The target is a heavy-metal-associated domain-containing protein from Glaciimonas sp., and the sequence used may be just one domain of it.

Target sequence: MRSETLKLTGTTTQVRADSVIRKLQSVKGVSGVVVVLENSEVNIQFDDQVTSAQELQNVLVQAGYATSPDKSRHGENGSCCGSCGG

The starting binder was an antibody Fv: VH: QVQLQESGPGLVKPSETLSLTCTVSGGSVNSAYWSWIRQPPGKGLEWIGYIDHRGSTNYNPSLKSRVTISVDTAKNQFSLNLNSVTAADTAVYYCARMSRIMVYGGPHSPSFHVWGQGTPVTVSS VL: DIVMTQSPLSLPVTPGEPASMSCRSSQSLLGSNGKSSLDWYLQKPGQSPQLLIYLASIRASGVSDRFSGSGSGTNFTLKISRVEAEDVGVYYCMQNFQPPYTFGPGTKVDIK

Structure prediction before any mutation:
């Protein structure tokens, strides 16, 4: 069993939180879902032999509750490798 | 990031009213539940009460007859008034933001996710 | 009022070693939703408390995965997998099952 906290986009109302919980709870391997409204965060307890944090993130993105967690853009921390158009 | 800062007098005379203010920055006072907690010197924590996002209050019964928590939307602050203080009210006073928690099956009791720095108050003649 | 007790009240630790402490409530904190209304807070020396664990087992955002909470109903445990010097302070459990919300007396963790 693993526990992961993922970020939600936009303002997290009680209604939106209920929708997120129902969507994630329907995923095979998920045993618990908790939303913290003021933080716009969802904590998910799941069986990592059945699903993964990446799969759960993808579920949220496809449903419109989150954005893809792309890694940092090149060049953001003062490095220009690959970011300066050439 | 929401930040909280307590302010008020550090010394209050017995029988007077203790008045403290918590200034909220990085967020709106209307968006959450707000609580006061105190800690007497060398002792543990005691919950005083909260005010919810609709203005409804809930107070510790041990203090209920003497305590008022209120919100000032214009100043983005919430406040504690504790009447008729005695030496037993000497403590560090904390303000805190409570976060609402949703679980499968409905809402759950809030937790204290953000705390102020704390302000010491001494009740002495 | 729900009475919270903690054991041990004083816990000397060595950096790098695991640590464990317990919290008990005078009545069940288990809600109809299967979750227990139990928080853990750490108060480092000279600082305000900070939330570590909520709902008995969920780490608050930004809290190291060295901390884990377990238990249900009336008996709860907080574990630190590898103690660091910054973990020194007083650990309080708190029930938020029903008002008045009540804290335990704390477990003081010190380096020894």
């Amino acid at each position: 069993m693993r526990s992961e906290t993922l970020k939600l986009t936009g303002t997290t109302t009680q209604v939106r939180a209920d929708s997120v919980i129902r969507k994630l709870q329907s995923v095979k391997g998920v045993s618990g879902v908790v939303v913290v409204l003021e933080n716009s965060e969802v904590n998910i307890q799941f069986d990592d032999q059945v699903t993964s944090a990446q799969e759960l993130q993808n579920v949220l993105v496809q449903a419109g509750y989150a954005t893809s967690p792309d890694k940092s853009r090149h060049g953001e921390n003062g490095s220009c490798c690959g970011s300066c158009g050439g | 990031q929401v930040q909280l800062q307590e302010s008020g007098p550090g010394l209050v005379k017995p029988s007077e009213t203790l008045s403290l203010t918590c200034t909220v920055s990085g967020g709106s006072v209307n968006s959450a539940y707000w609580s006061w907690i105190r800690q007497p010197p060398g002792k543990g924590l005691e919950w005083i009460g909260y005010i919810d996002h609709r203005g409804s209050t809930n107070y510790n019964p041990s203090l209920k007859s003497r305590v008022t928590i209120s919100v000032d939307t214009a100043k983005n602050q919430f406040s504690l008034n504790l009447n008729s203080v005695t030496a037993a009210d000497t403590a560090v006073y904390y303000c805190a933001r409570m976060s609402r928690i949703m679980v499968y099956g409905g809402p759950h009791s809030p937790s204290f996710h953000v705390w102020g720095q704390g302000t010491p108050v001494t009740v002495s003649s | 009022d729900i009475v919270m007790t903690q054991s041990p009240l004083s816990l000397p630790v060595t950096p790098g070693e695991p640590a464990s402490m317990s919290c008990r409530s005078s009545q069940s904190l288990l809600g109809s939703n299967g979750k227990s209304s139990l928080d853990w807070y750490l108060q480092k020396p000279g600082q305000s408390p900070q939330l570590l664990i909520y709902l008995a087992s969920i780490r608050a955002s930004g809290v190291s995965d060295r901390f884990s909470g377990s238990g249900s109903g009336t008996n709860f445990t907080l574990k630190i997998s590898r103690v660091e010097a910054e973990d020194v302070g007083v650990y309080y459990c708190m029930q938020n099952f029903q008002p008045p919300y009540t804290f335990g007396p704390g477990t003081k963790v010190d380096i020894k």

The site spanned helical residues Q14, A17, D18, I21, R22 and L37 to N39, together with strand residues G32 to V36, E41, N43 and Q45. Binder residues carry H: for the heavy chain or L: for the light chain, and target residues have no prefix. Numbering is sequential along each chain rather than following an antibody scheme. All structures and binding outcomes here are computed, and none has experimental support.

Each mutant was built on the current lead, initially the starting design, and compared with it.

The first substitution, H:S99A in CDR-H3, was predicted to be a non-event for binding. Serine had packed against E38, whereas alanine only grazed V36, E38 and N39. Elsewhere, H:R97 gained a hydrogen bond to the E38 backbone, H:I101 met V36 and H:M102 met D18, while L:S61 lost its hydrogen bond to E41. These shifts may have offset one another, and the substitution was not kept.

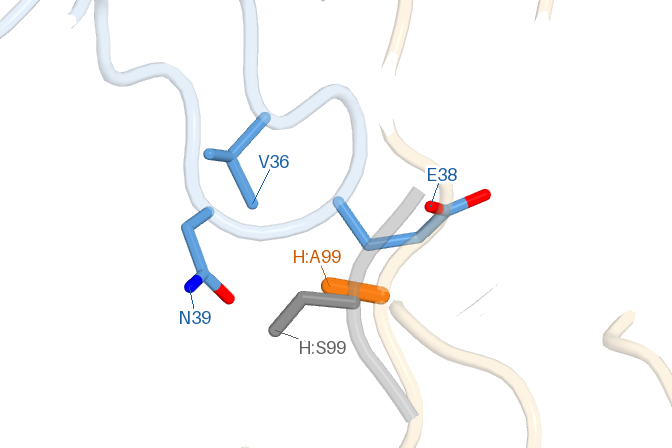
H:S99A near V36, E38 and N39, with the old binder laid onto the new pose, the old side chain in gray, the new one in orange and target residues in blue. Only one of the repeated predictions is pictured each time, with dashes for its possible hydrogen bonds; some don't hold up in repeat predictions, and the text doesn't count them.

Carrying the framework substitution L:Y54W, the binder was predicted to bind far worse than the current lead. Tyrosine had rested on V36, and tryptophan reached V34 as well. However, the H:S99 contact with E38 and the L:S61 hydrogen bond to E41 disappeared, suggesting that the larger ring disturbed the surrounding fit. Tyrosine stayed.

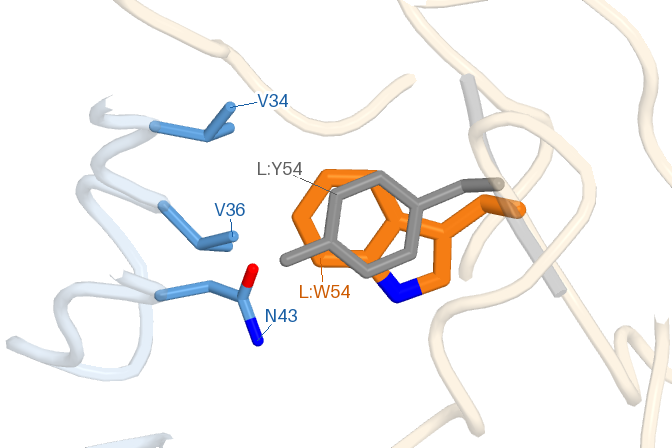
L:Y54W with target residues V34, V36 and N43.

For the CDR-H3 double mutant H:R100K and H:V103R, predicted affinity was far lower than the current lead's. H:R100 had hydrogen-bonded through its backbone to L37 and E38, packed on both, and formed a salt bridge with E38. H:V103 had lain against V34. The mutant could not be placed reliably on the target. A long, charged arginine plausibly suits the hydrophobic V34 poorly, but neither substitution could be blamed alone, and both were dropped.

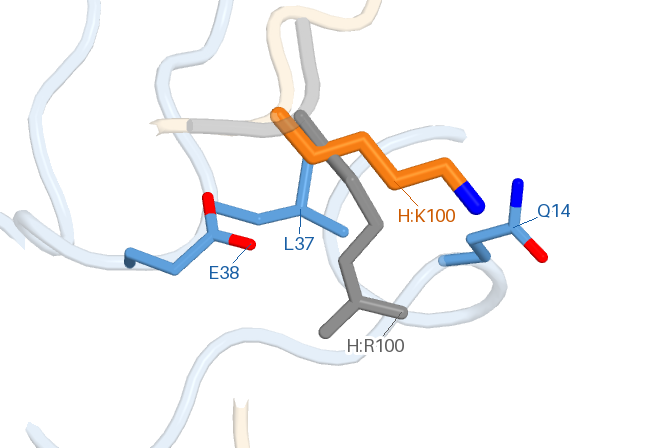
H:R100K with target residues Q14, L37 and E38.

Compared with the current lead, the binder carrying H:Y104F in CDR-H3 showed essentially no change in predicted affinity. Tyrosine had packed on I21 and Q25, and phenylalanine kept only I21. The hydroxyl and the Q25 contact therefore appeared dispensable. The lead was unchanged.

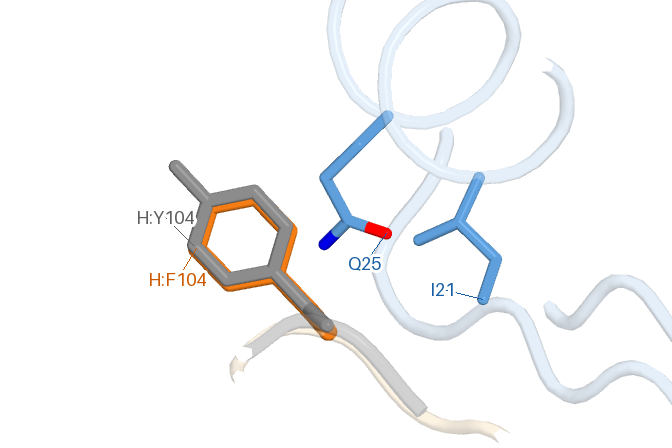
H:Y104F with target residues I21 and Q25.

In CDR-L1, L:K35F was computed to be about neutral for binding. Lysine's hydrogen bond to Q45 gave way to phenylalanine packing on V34. This looked like an even trade of a polar contact for a hydrophobic one, and it was not adopted.

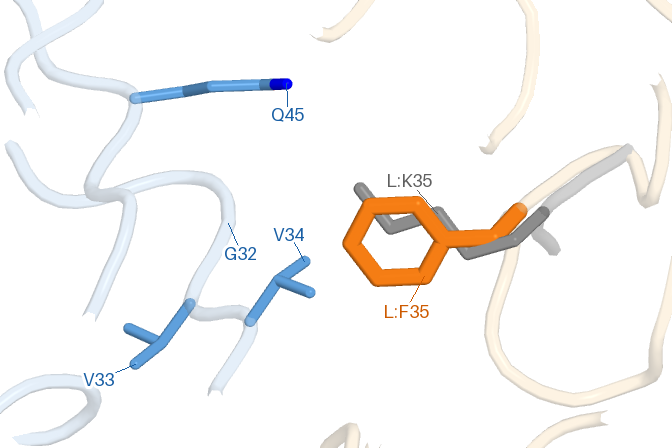
L:K35F with target residues G32, V33, V34 and Q45.

With H:R100F, the binder was expected to bind far worse than the current lead. Arginine had engaged both L37 and E38, but with phenylalanine no dependable bound arrangement emerged. A neutral ring cannot form the E38 salt bridge, and its rigid bulk may also have disrupted the backbone pairing with L37. Arginine was retained.

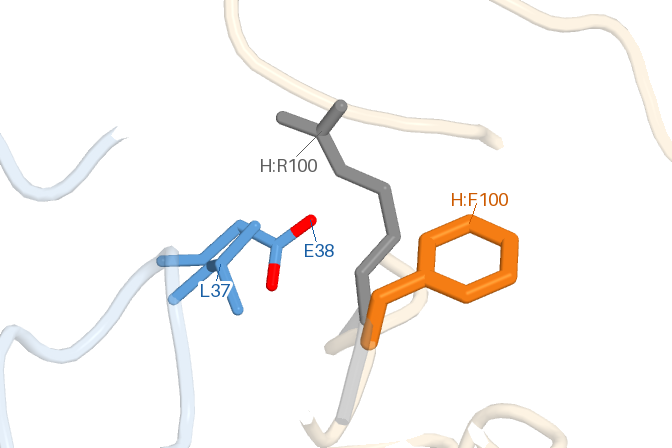
H:R100F with target residues L37 and E38.

Mutant H:M102V, in CDR-H3, had lower predicted affinity than the current lead. Methionine had packed on Q14, A17 and L37 and made a backbone hydrogen bond with V35. Valine preserved these and added I21, so the contacts did not explain the loss. A short, branched side chain may fill this space less well than flexible methionine, which remained in place.

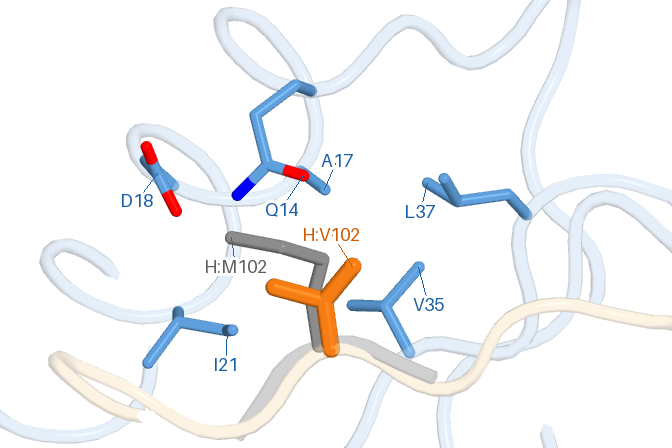
H:M102V with target residues Q14, A17, D18, I21, V35 and L37.

Relative to the current lead, the CDR-L2 pair L:S57Y and L:I58Y left predicted affinity about the same. Position L:57 only brushed Q45 with either side chain. Tyrosine at L:58 kept isoleucine's packing on V34 and N43 and extended it to Q45. L:Y54 also reached V34, and L:R59 gained a backbone hydrogen bond with N43. The strands evidently had room for the rings without rewarding them, and neither was kept.

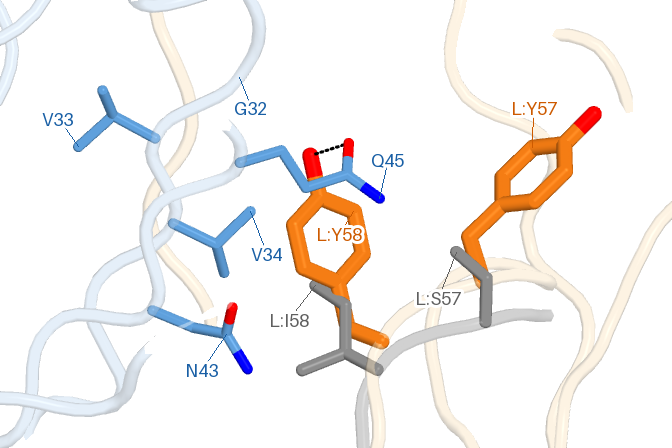
L:I58Y and L:S57Y with target residues G32, V33, V34, N43 and Q45.

L:K35Y was predicted to be a gain for binding. Like phenylalanine before it, tyrosine gave up the Q45 hydrogen bond and packed on V34. The contacts did not show why it fared better. Its hydroxyl may suit a partly exposed position, letting the ring cover the valine while the tip stays hydrated. This mutant became the current lead.

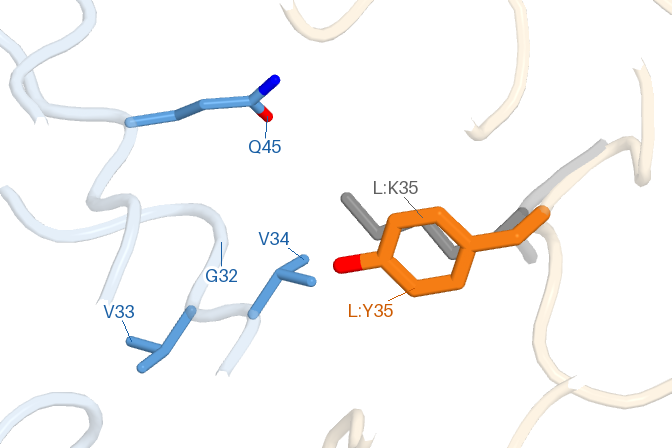
L:K35Y with target residues G32, V33, V34 and Q45.

Carrying H:V103F, the binder was modelled as binding far worse than the current lead. Phenylalanine packed on V34 just as valine had, and H:Y104 picked up R22, but H:S99 came away from E38 and H:H113 from V36. The ring was probably too large for this spot and shifted the loop. Valine stayed.

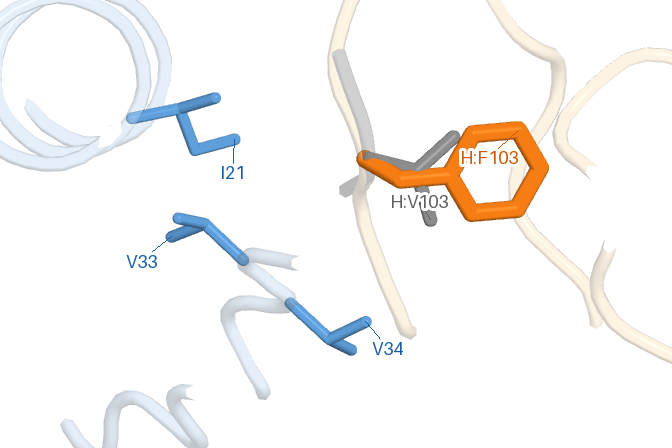
H:V103F with target residues I21, V33 and V34.

For H:Y104L combined with H:P107I, both in CDR-H3, predicted affinity was higher than the current lead's. Leucine kept tyrosine's contact with I21 and added R22, while isoleucine packed on Q14, where proline had made no stable target contact. H:M102 moved off L37 and onto D18 and I21, and H:S99 lost its packing on E38. The aliphatic side chains may have covered the helix better, including the nonpolar stretches of its polar residues. Their separate contributions were unknown, and both entered the current lead.

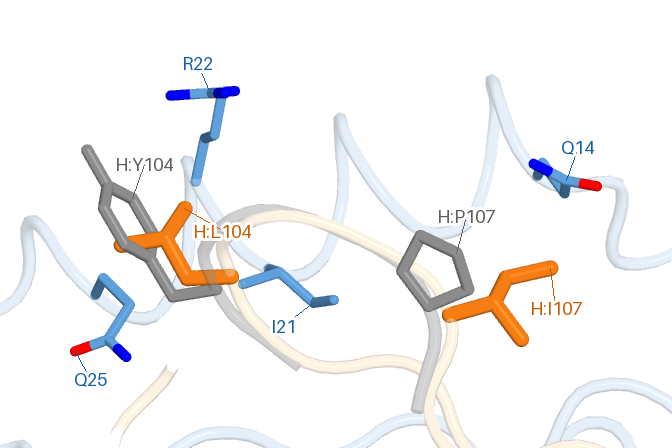
H:Y104L and H:P107I with target residues Q14, I21, R22 and Q25.

Against this lead, the binder carrying H:M102L showed a loss of predicted affinity. Leucine retained methionine's packing on Q14, D18 and I21 and the backbone hydrogen bond with V35, and it added A17. As with valine, a longer contact list did not help. Both results suggested a preference for an unbranched chain that can bend along the helix, and methionine was kept.

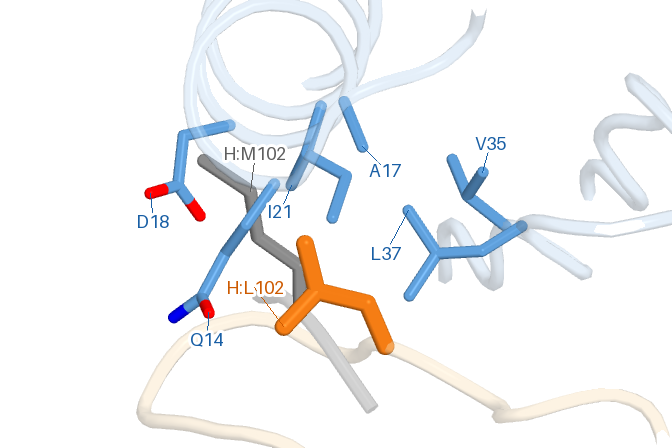
H:M102L with target residues Q14, A17, D18, I21, V35 and L37.

Together, H:S31N in CDR-H1 and L:Y35Q amounted to a predicted loss for binding. Position H:31 only skimmed E38 before and after, although neighbouring H:A32 lost its packing there. Glutamine at L:35 made no lasting target contact in place of tyrosine's packing on V34. Removing the ring was a plausible cause, but the pair did not isolate it. Both substitutions were discarded.

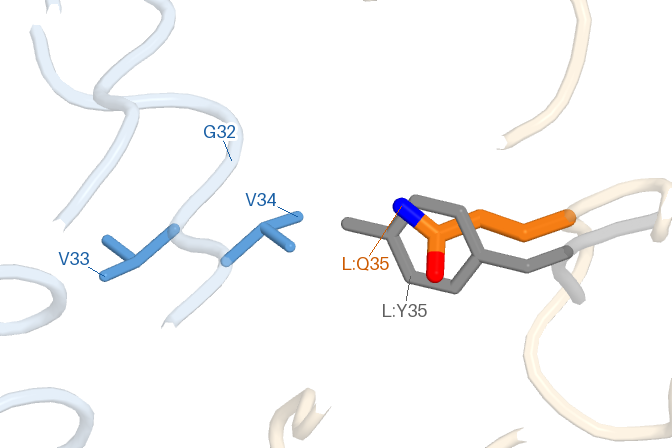
L:Y35Q with target residues G32, V33 and V34.

With H:R97Y and H:R100K in CDR-H3, the binder was expected to bind worse than the current lead. Tyrosine at H:97 kept arginine's packing on E38 and its hydrogen bond to the E38 backbone, but not the one to N39. Lysine at H:100 kept the backbone hydrogen bonds and the E38 packing and salt bridge, but no longer packed on L37. Either loss could have mattered, and both arginines stayed. Lysine's ability to hold a pose here cast suspicion on H:V103R in the earlier pair, although the lead had changed since.

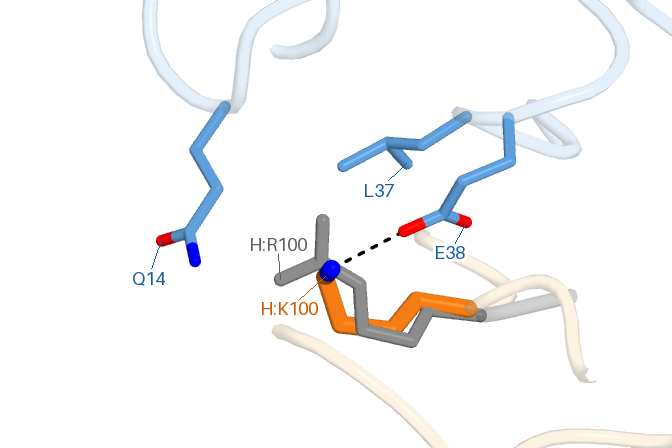
H:R100K with target residues Q14, L37 and E38.

Mutant H:P110L, also in CDR-H3, had higher predicted affinity than the current lead. Neither proline nor leucine touched the target consistently, and a hydrogen bond from H:S99 to N39 was lost along with the H:H113 packing on V36. The contacts thus offered no explanation, though replacing proline may have let the loop settle into a more favorable shape. The mutant became the current lead.

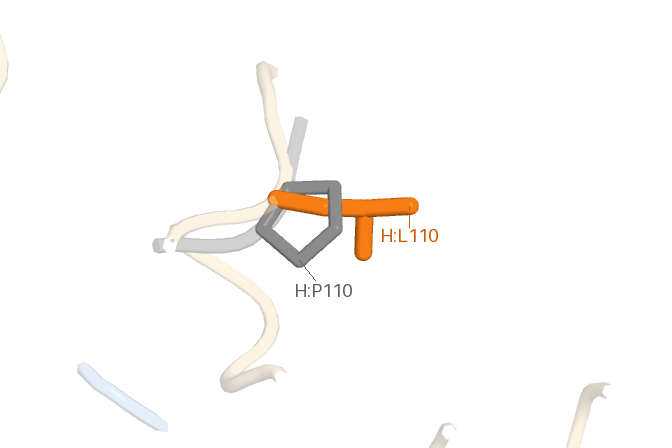
H:P110L, with no target residue close enough to be drawn.

Compared with that lead, the binder carrying H:S99A and H:H113D showed little change in predicted affinity. Alanine packed on E38 as serine had. Histidine, in CDR-H3, had only grazed V36 and N39, and aspartate grazed N39 alone. The new charge probably lay too far out to matter much. Neither substitution was carried forward.

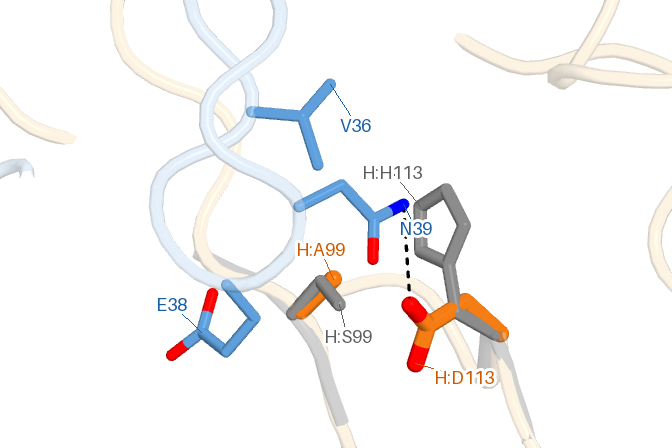
H:S99A and H:H113D near V36, E38 and N39, with the old binder laid onto the new pose.

H:S99A alone, on the same lead, was predicted to make little difference to binding. Serine's packing on E38 dwindled to glancing contacts with V36 and E38, and H:R97 lost its hydrogen bond to N39. As in the other mutants at this position, the hydroxyl seemed to contribute little. The lead stayed as it was.

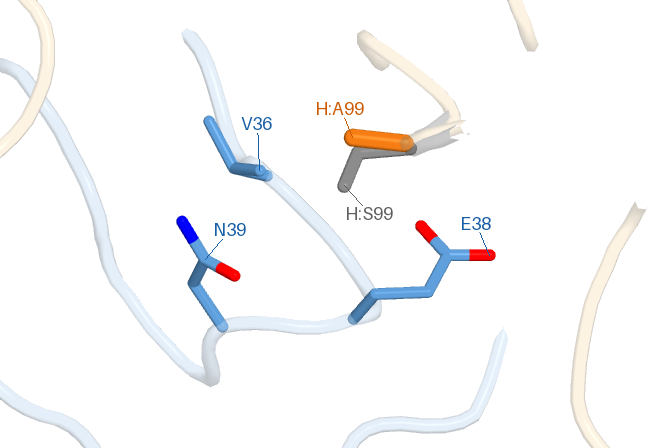
H:S99A with target residues V36, E38 and N39.

The best design overall carried L:K35Y, H:Y104L, H:P107I and H:P110L. It was predicted to bind far better than the starting design, with a confidently modelled interface.

Final sequence: VH: QVQLQESGPGLVKPSETLSLTCTVSGGSVNSAYWSWIRQPPGKGLEWIGYIDHRGSTNYNPSLKSRVTISVDTAKNQFSLNLNSVTAADTAVYYCARMSRIMVLGGIHSLSFHVWGQGTPVTVSS VL: DIVMTQSPLSLPVTPGEPASMSCRSSQSLLGSNGYSSLDWYLQKPGQSPQLLIYLASIRASGVSDRFSGSGSGTNFTLKISRVEAEDVGVYYCMQNFQPPYTFGPGTKVDIK

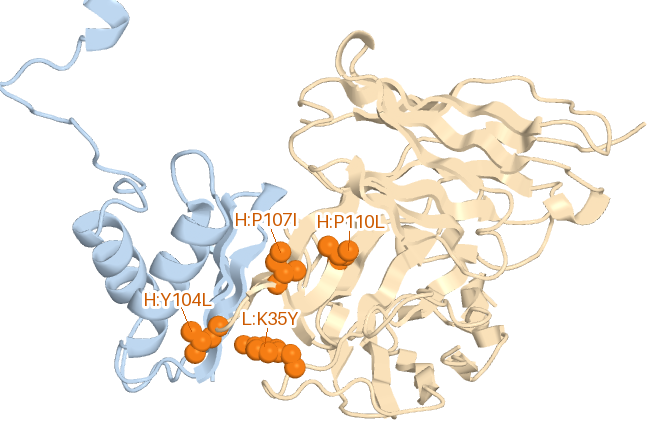
The final complex, with the target in pale blue, the binder in pale orange and the side chains that differ from the start as orange spheres.

For this target, the predictions favored a CDR-H3 that paired its backbone with V35 and L37, through H:M102 and H:R100. Around the acidic E38, they favored arginine at H:100 for the salt bridge and L37 packing, with H:R97 reaching N39. On the helix from Q14 to R22, they favored flexible methionine at H:102 and the aliphatic pair H:L104 and H:I107. Leucine was preferred over proline at H:110, apparently for indirect reasons.

The hydrophobic strand residues V34 and V36 were best covered by side chains of fitting size: a small valine at H:103 and tyrosines at L:35 and L:54, supported by H:I101, L:L55 and L:I58. Positions H:99, H:113, L:57 and L:58 tolerated the substitutions tried without benefiting. The predictions argued against larger rings at H:103 or L:54, phenylalanine at H:100 and branched replacements at H:102. Less certainly, because they were tried only in pairs, they also disfavored arginine at H:103, glutamine at L:35, tyrosine at H:97 and lysine at H:100.